Interviewer: The target is adenylyl-sulfate kinase from a Cytophagales bacterium: MILWIAGQSKSGKTTLAKEFIKRIPDAVHLDGDRMRDTINKDLGLSQSDREENCWRIARLASELESQGKDVIVSVIAPYRELRWDIKRTIDCNFIILQGGMEHPDYPFEYDECACHSSSRNCAN

The starting antibody Fv, with VH and VL each numbered sequentially, is: VH: QVQLQQSGAELMKPGASVKISCKATGYILHNNLIEWVKQRPGHGLEWIGEINLKSSKTNYNEKFKGKATFTADTSSNTAYMQLSSLTSEDSAVYYCARIDIFSLPFIMYWGQGTSVTVSS VL: DIKMTQSPSSMYASLGERVTITCKASQDIRRRYSWFQQKPGKSPKTLIYRTSTLQDGVPSRFSGSGSGQDYSLTISSLEYEDMGIYYCLQDLSPPFTFGSGTKLEIK

The two are predicted to dock like this:
């Protein structure tokens, strides 16, 4: 199982990921900030770099799942089409958190559903 | 190398159904999406939809809902498209195509095509 | 649905000439587009993906450019083997949609 928690910076993605890990203690947590500090430190903030960051994490999540791991991802993933491509390609579920810090260069594109407060209500 | 091998040409009567296969061979780890595309003689290309070979989840172009049905056999890496209630409008070459996720999702590999002819 | 308006529908050009084919999307497609070449009786072949990235094995005389709604394919110096039909495709949003095609012939 792959669960992707998306939303703006400071929307509570990491906090929610830790709550899921309490319930799935063997799950692997792939955190966006940690990945950018390590295996993705070469990437900037351009649209293409943000897409590449997400795709590297998605491919890693898929590999871990193929080895029998449950994977929890906490990454912004601001573009609607990016989330749709990832979901259909690696078959993951998204939870989209509201709120947080809006970034003018890459504003978060919410899905067209009416989910504004609960990640469970927007989960695919 | 990734290769897509499609089933052979079909000559069909109006009202019948046909099932086209698309077998993926070669290195296919983590790349499970098969796209289906229609091309009528002298016309352009139309996206029919897609199937994930691993999950069997589908996305259809609304225009083809009720006409096309996708299935998959994960153990053989084979996708199938069934076309129902055939008419002359269904006479076309049908392609399967594959997305590569290692470079970013885009159509990278095309099957050889399957010609379907519906006699009037 | 996102419409792709491809032009011209056909063209004649001389060997060595610079050729440009355009696609206009009905909305911003965020550079999510590709170009395909199809020769008679053959499957389409991917030339360019993500606006400007050449597929492996595609000659460097091919280039792609564009942003927003306006995109183009350029052949810097036309060669005989470049004859065929060219299609653009948007892959931003389903249904994925192709341009109507451009038939390129050498006079």
């Amino acid at each position: 199982m792959i669960l992707w928690i998306a939303g703006q910076s400071k929307s509570g993605k990491t906090t929610l990921a830790k709550e899921f890990i309490k319930r799935i203690p063997d799950a692997v947590h792939l955190d966006g900030d940690r990945m950018r500090d390590t295996i993705n430190k070469d990437l900037g903030l351009s649209q293409s770099d943000r897409e590449e960051n997400c795709w590297r994490i998605a491919r890693l999540a898929s590999e871990l799942e193929s080895q029998g791991k449950d994977v929890i991802v906490s990454v912004i993933a601001p573009y609607r089409e990016l989330r749709w491509d990832i979901k259909r390609t690696i078959d993951c579920n998204f939870i989209i958190l509201q709120g947080g810090m809006e970034h003018p260069d890459y504003p978060f594109e919410y899905d067209e559903c009416a989910c504004h407060s609960s990640s469970r209500n927007c989960a695919n | 190398q990734v290769q897509l091998q499609q089933s052979g040409a079909e000559l069909m009567k109006p009202g019948a159904s046909v099932k086209i296969s698309c077998k993926a061979t070669g290195y296919i780890l983590h790349n499970n999406l098969i796209e289906w595309v229609k091309q009528r003689p002298g016309h352009g290309l139309e996206w029919i939809g897609e199937i994930n070979l691993k999950s069997s989840k589908t996305n259809y172009n609304e225009k083809f809902k009720g006409k096309a049905t996708f299935t998959a056999d994960t153990s053989s890496n084979t996708a199938y498209m069934q076309l129902s209630s055939l008419t002359s409008e269904d006479s076309a070459v049908y392609y399967c195509a594959r997305i590569d996720i290692f470079s970013l999702p885009f159509i990278m590999y095309w099957g050889q095509g399957t010609s379907v002819t519906v006699s009037s | 649905d996102i419409k792709m308006t491809q032009s011209p529908s056909s063209m004649y050009a001389s060997l060595g000439e610079r050729v440009t084919i355009t696609c206009k999307a009905s909305q911003d497609i965020r550079r999510r587009y590709s170009w395909f070449q199809q020769k008679p009786g053959k499957s389409p072949k991917t030339l360019i993906y993500r606006t400007s990235t050449l597929q492996d094995g595609v000659p460097s005389r091919f280039s792609g450019s564009g942003s927003g709604q306006d995109y183009s394919l350029t052949i810097s110096s036309l060669e005989y083997e470049d004859m065929g039909i060219y299609y653009c495709l948007q892959d931003l949003s389903p249904p994925f949609t192709f341009g109507s095609g451009t038939k390129l012939e050498i006079k």

Designer: Every structure and binding outcome here is predicted, not measured.

Interviewer: What does VH Ile99→Gln do in the first round?

Designer: Ile99, in CDR-H3, only grazes target Arg88. The swap ranks lower, so the starting design remains our template. Glutamine grazes the same residue, leaving the loss unexplained by contacts.

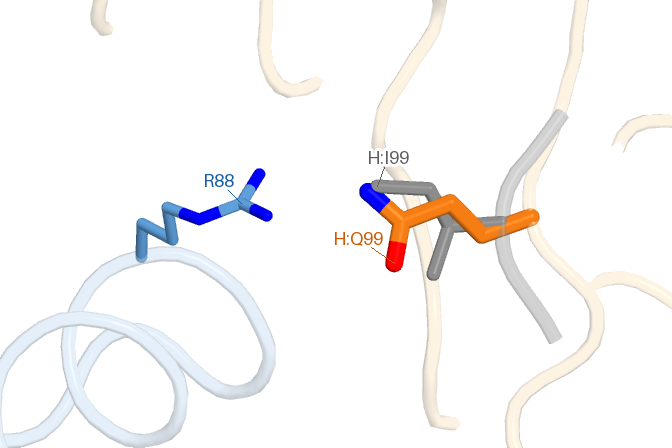
VH Ile99→Gln beside target Arg88, with the old side chain gray, the new one orange and the target blue. These views use one predicted model apiece and draw its polar contacts as dashes; a bond that most other predictions lack is treated as absent in the text.

Interviewer: And VL Arg32→Lys?

Designer: This CDR-L1 arginine forms a salt bridge with target Asp85. Predicted affinity is about unchanged, and the template stays. Lysine keeps the bridge, suggesting that either positive side chain serves.

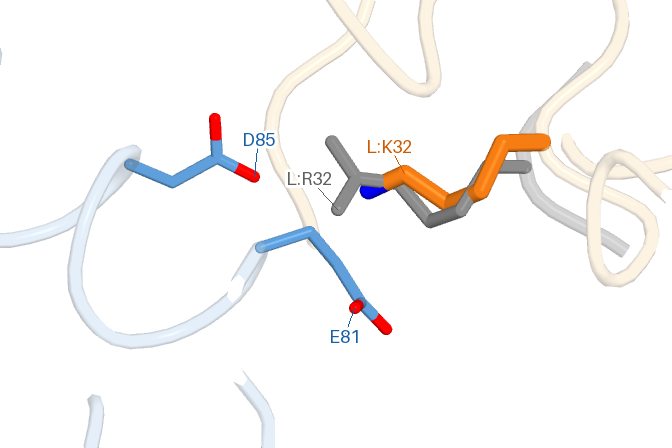
VL Arg32→Lys with target Glu81 and Asp85.

Interviewer: What about VH Phe102→Glu + VH Pro105→Val + VL Leu92→Lys + VL Pro94→Val?

Designer: In CDR-H3, Phe102 brushes target Arg59 and Pro105 rests against Trp55 and Asp85. In CDR-L3, Leu92 meets target Glu81 and Pro94 meets Trp84. The set ranks about level and is not kept.

The pose shifts: VH Val105 has no lasting contact, and VL Val94 only skims Trp84. VL Lys92 pairs with target Glu81 but approaches the positive Arg80, while VH Ser103 gains a hydrogen bond to target Glu52. Gains and losses may cancel.

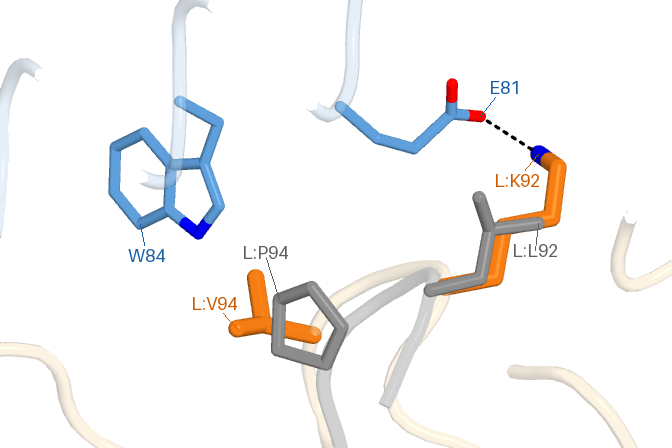
VL Leu92→Lys + VL Pro94→Val with target Glu81 and Trp84.

Interviewer: How does VH Glu50→Ile + VH Lys54→Tyr + VH Ile101→Leu + VL Arg30→Tyr fare?

Designer: Glu50, in CDR-H2, forms a salt bridge with target Arg88, as Arg30 does with target Glu81 and Glu109. Ile101 touches target Thr89, and its backbone hydrogen-bonds to Arg59. Lys54 has no regular partner. This is a far poorer predicted binder, with no reliable placement on the target. Losing the salt bridges is a plausible cause, though no swap is isolated.

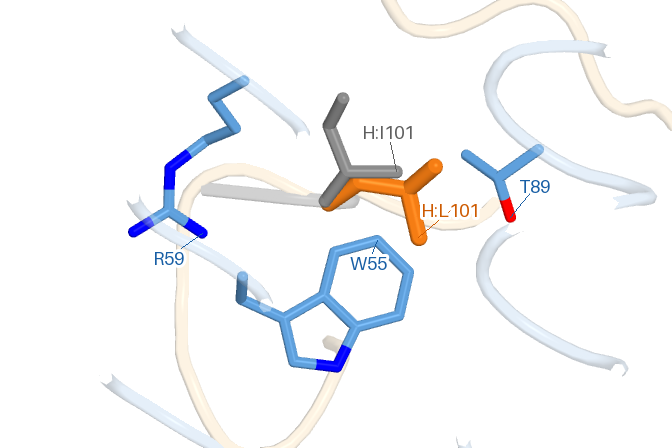
VH Ile101→Leu, overlaid on the template's pose, with target Trp55, Arg59 and Thr89.

Interviewer: And VH Leu33→Ile + VH Glu50→Tyr + VH Ser55→Asp + VL Arg30→Gln?

Designer: Leu33, in CDR-H1, lies against target Arg88 and Thr89, and Ser55 against target Asp91. Glu50 and Arg30 hold their salt bridges. The predicted loss is large, and the pose uncertain. The same bridging charges disappear, and the new aspartate might repel Asp91.

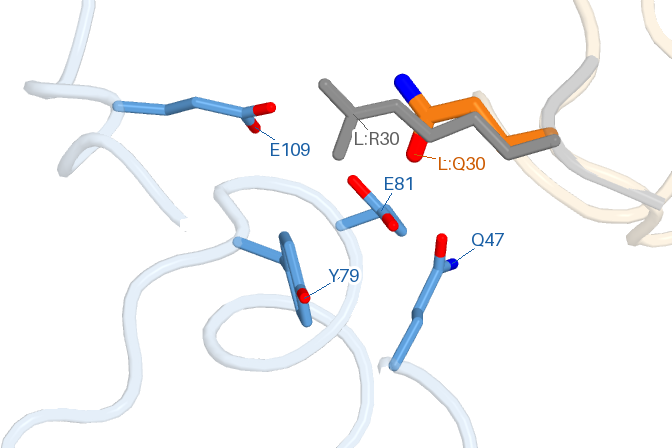
VL Arg30→Gln, overlaid on the template's pose, with target Gln47, Tyr79, Glu81 and Glu109.

Interviewer: What comes of VH Ile99→Leu + VH Phe102→Pro + VL Arg32→Leu + VL Leu92→Ala?

Designer: The two VH residues lightly touch target Arg88 and Arg59, respectively. Arg32 pairs with target Asp85, and Leu92 leans on Glu81. Predicted affinity decreases sharply. No dependable pose emerges, so I can only suspect the lost charge pair, the smaller alanine, or proline bending CDR-H3.

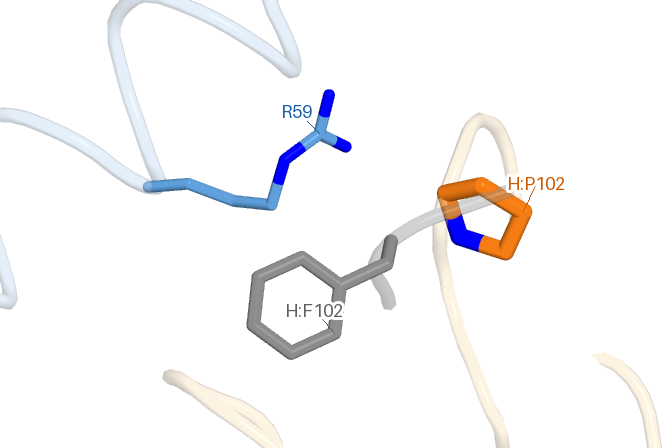
VH Phe102→Pro with target Arg59.

Interviewer: How about VL Leu92→Val + VL Phe96→Leu?

Designer: Leu92 contacts target Glu81, and Phe96, also in CDR-L3, sits against target Trp84 and Arg88. The pair ranks lower. Its placement is unclear, but the smaller side chains may fill this patch less well.

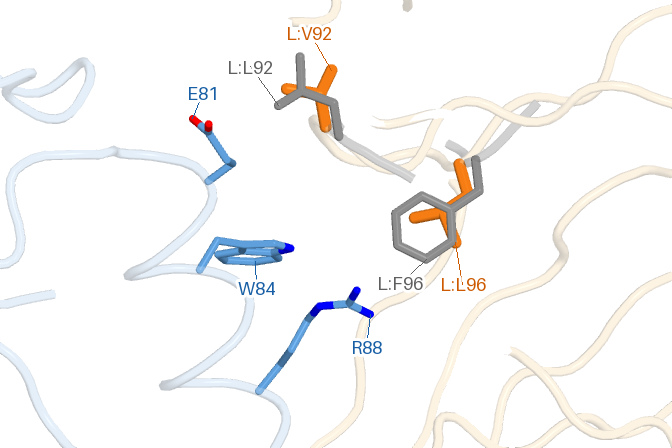
VL Leu92→Val + VL Phe96→Leu with target Glu81, Trp84 and Arg88.

Interviewer: And VH Leu33→Pro?

Designer: That replaces the leucine against target Arg88 and Thr89, and is predicted to impair binding severely. The complex cannot be modelled with confidence. Proline lacks both leucine's reach and a backbone amide hydrogen, so it could cost packing and distort the loop.

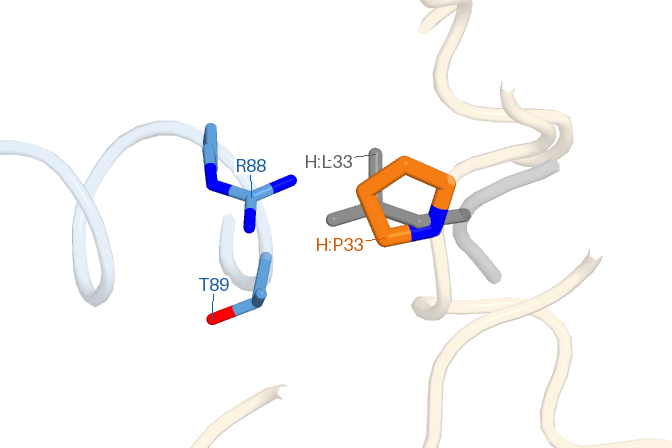
VH Leu33→Pro with target Arg88 and Thr89.

Interviewer: What happens with VL Arg50→Lys + VL Phe96→Asp?

Designer: Arg50, in CDR-L2, has no consistent contact here, while Phe96 meets target Trp84 and Arg88. The variant ranks far lower, so the template is still the starting design. There is no trustworthy pose, but burying a charge where an aromatic ring sat would probably be costly.

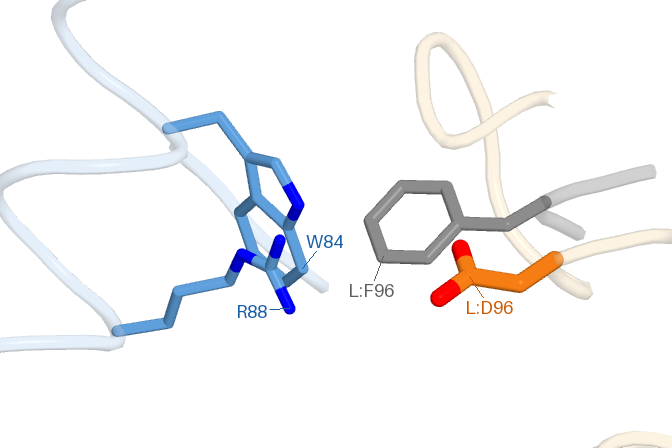
VL Phe96→Asp with target Trp84 and Arg88.

Interviewer: And VL Pro94→Phe?

Designer: Pro94 rests on target Trp84. Predicted affinity increases, and this becomes the template. Phenylalanine also lies against Trp84, perhaps offering the indole a broader surface.

Other contacts move too. VH Lys54 gains a salt bridge to target Glu65, VL Arg30 settles against target Glu81 while nearing the like-charged Arg80, and VH Glu50 loses its packing against target Arg88.

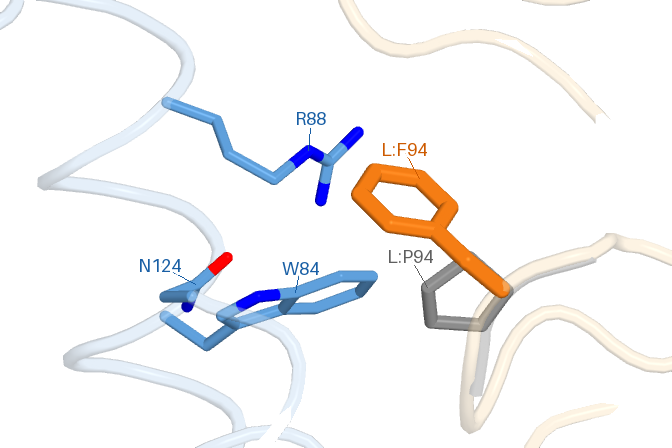
VL Pro94→Phe with target Trp84, Arg88 and Asn124, the old binder overlaid on the new pose.

Interviewer: What about VH Asn59→Gly + VH Ile101→Leu + VH Ile107→Val + VL Arg31→Tyr?

Designer: Of these, only Ile101 steadily touches the target in this template, at Trp55 and Thr89. The result is a better predicted binder, and all four swaps carry forward. Leu101 keeps the Trp55 contact and the others find no stable partner, so the contacts do not explain the gain.

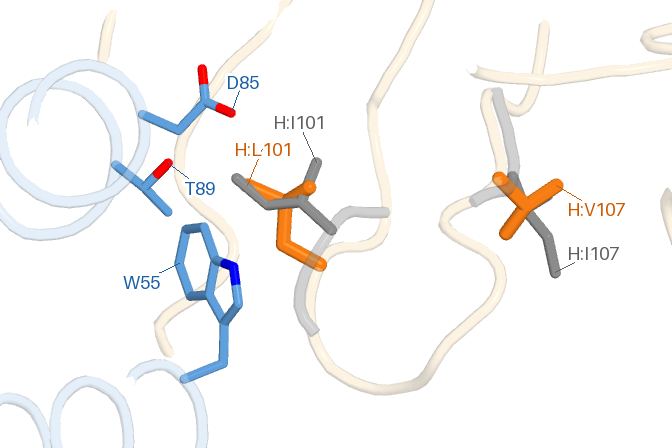
VH Ile101→Leu + VH Ile107→Val with target Trp55, Asp85 and Thr89.

Interviewer: How does the round with VH Leu29→His + VH Leu104→Gly go?

Designer: Leu29, in CDR-H1, has no lasting target contact, and Leu104, in CDR-H3, now just brushes target Glu52. It is a predicted gain, and the new template.

His29 also lacks a partner, and Gly104 skims target Arg59. VH Asn31 gains contact with target Ile90, while VH His30 loses hydrogen bonds to target Ser62 and Glu63. The loops may be resettling, through either swap or both.

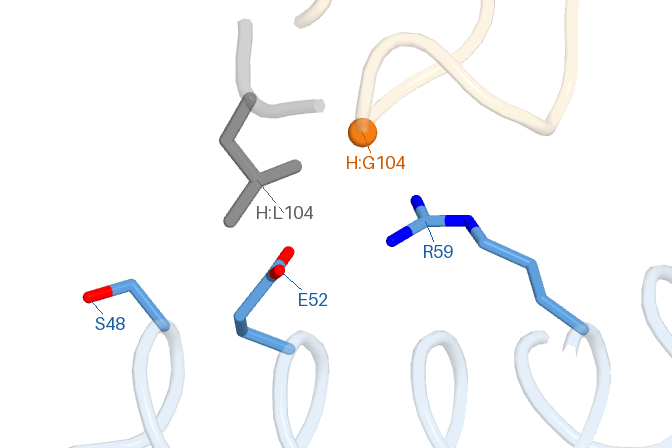
VH Leu104→Gly with target Ser48, Glu52 and Arg59.

Interviewer: And VH Asn31→Asp + VH Gly104→Ser + VL Arg50→Phe + VL Ser93→Ala?

Designer: Asn31 nestles against target Thr89 and Ile90, hydrogen-bonding to the latter's backbone, and Arg50 now bridges to target Asp85. Gly104 and Ser93 graze target Arg59 and Trp84, respectively. The set ranks lower and is dropped.

Asp31 keeps Thr89 but trades Ile90 for a hydrogen bond to target Ser62, and Phe50 hardly reaches Asp85. The lost backbone bond and salt bridge may both matter.

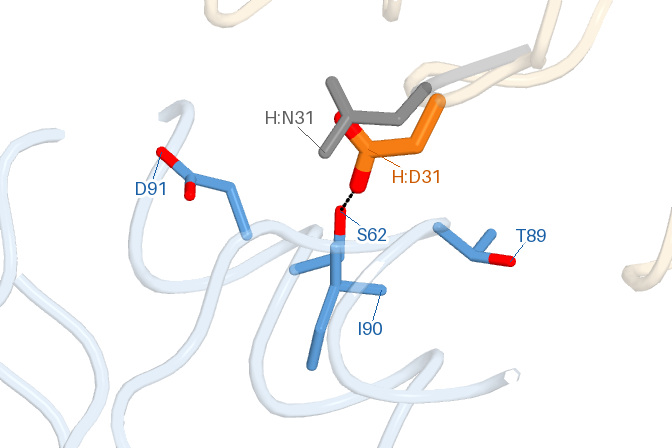
VH Asn31→Asp with target Ser62, Thr89, Ile90 and Asp91.

Interviewer: What does VL Arg30→Tyr do alone?

Designer: Arg30 bridges to target Glu81 and Glu109, though close to the positive Arg80. The swap is predicted to impair binding and is not kept. Tyrosine lies against target Arg120 instead, and VH His30 regains contact with target Ser62 and Glu63. Apparently that does not repay the lost salt bridges.

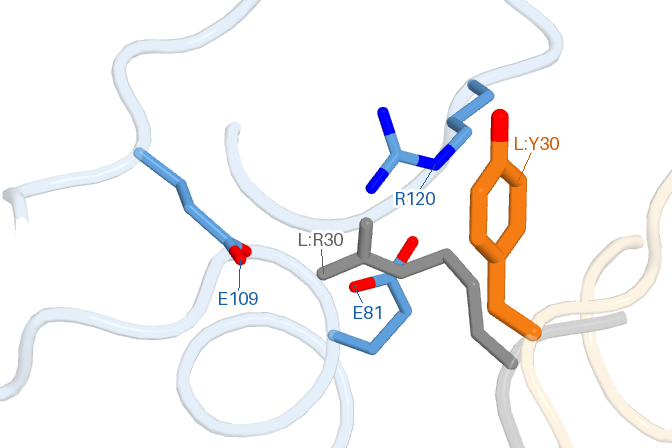
VL Arg30→Tyr with target Glu81, Glu109 and Arg120.

Interviewer: Which design ranks highest overall?

Designer: The one carrying VH Leu29→His + Asn59→Gly + Ile101→Leu + Leu104→Gly + Ile107→Val and VL Arg31→Tyr + Pro94→Phe. It ranks far higher than the start, with a moderately confident predicted interface.

Its sequence is: VH: QVQLQQSGAELMKPGASVKISCKATGYIHHNNLIEWVKQRPGHGLEWIGEINLKSSKTGYNEKFKGKATFTADTSSNTAYMQLSSLTSEDSAVYYCARIDLFSGPFVMYWGQGTSVTVSS VL: DIKMTQSPSSMYASLGERVTITCKASQDIRYRYSWFQQKPGKSPKTLIYRTSTLQDGVPSRFSGSGSGQDYSLTISSLEYEDMGIYYCLQDLSFPFTFGSGTKLEIK

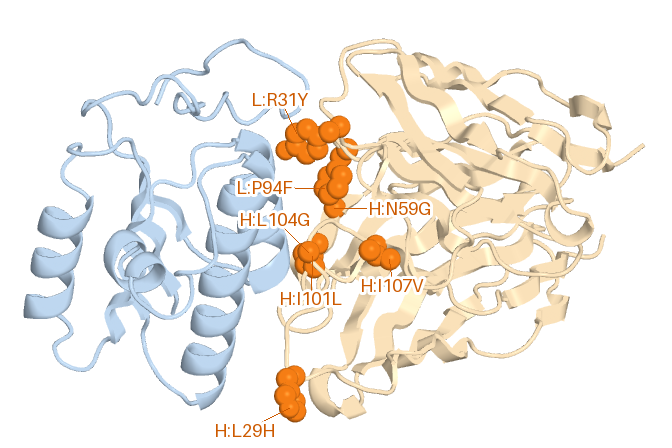
The whole final complex, with the target pale blue, the binder pale orange and side chains that differ from the start as orange spheres.

Interviewer: So what does this target want from a binder?

Designer: The predictions favor complementary charges around an aromatic patch. Target Glu81 and Glu109 suit arginine at VL 30, while Asp85 accepts arginine or lysine at VL 32 and also pairs with VL Arg50. VH Glu50 answers target Arg88, and VH Lys57 answers target Asp91, though neither is tested alone.

Target Trp84 suits phenylalanines at VL 94 and 96, and target Trp55 is met by the hydrophobic VH Leu101 and Phe106. VH Leu33 lies against target Arg88, while VH Asn31 and Asn52 hydrogen-bond to the target backbone from Arg88 to Ile90.

The predictions disfavor proline at VH 33 and tyrosine at VL 30. Less certainly, since those swaps come in groups, they also disfavor removing the other bridging charges or putting a smaller or acidic residue at VL 96.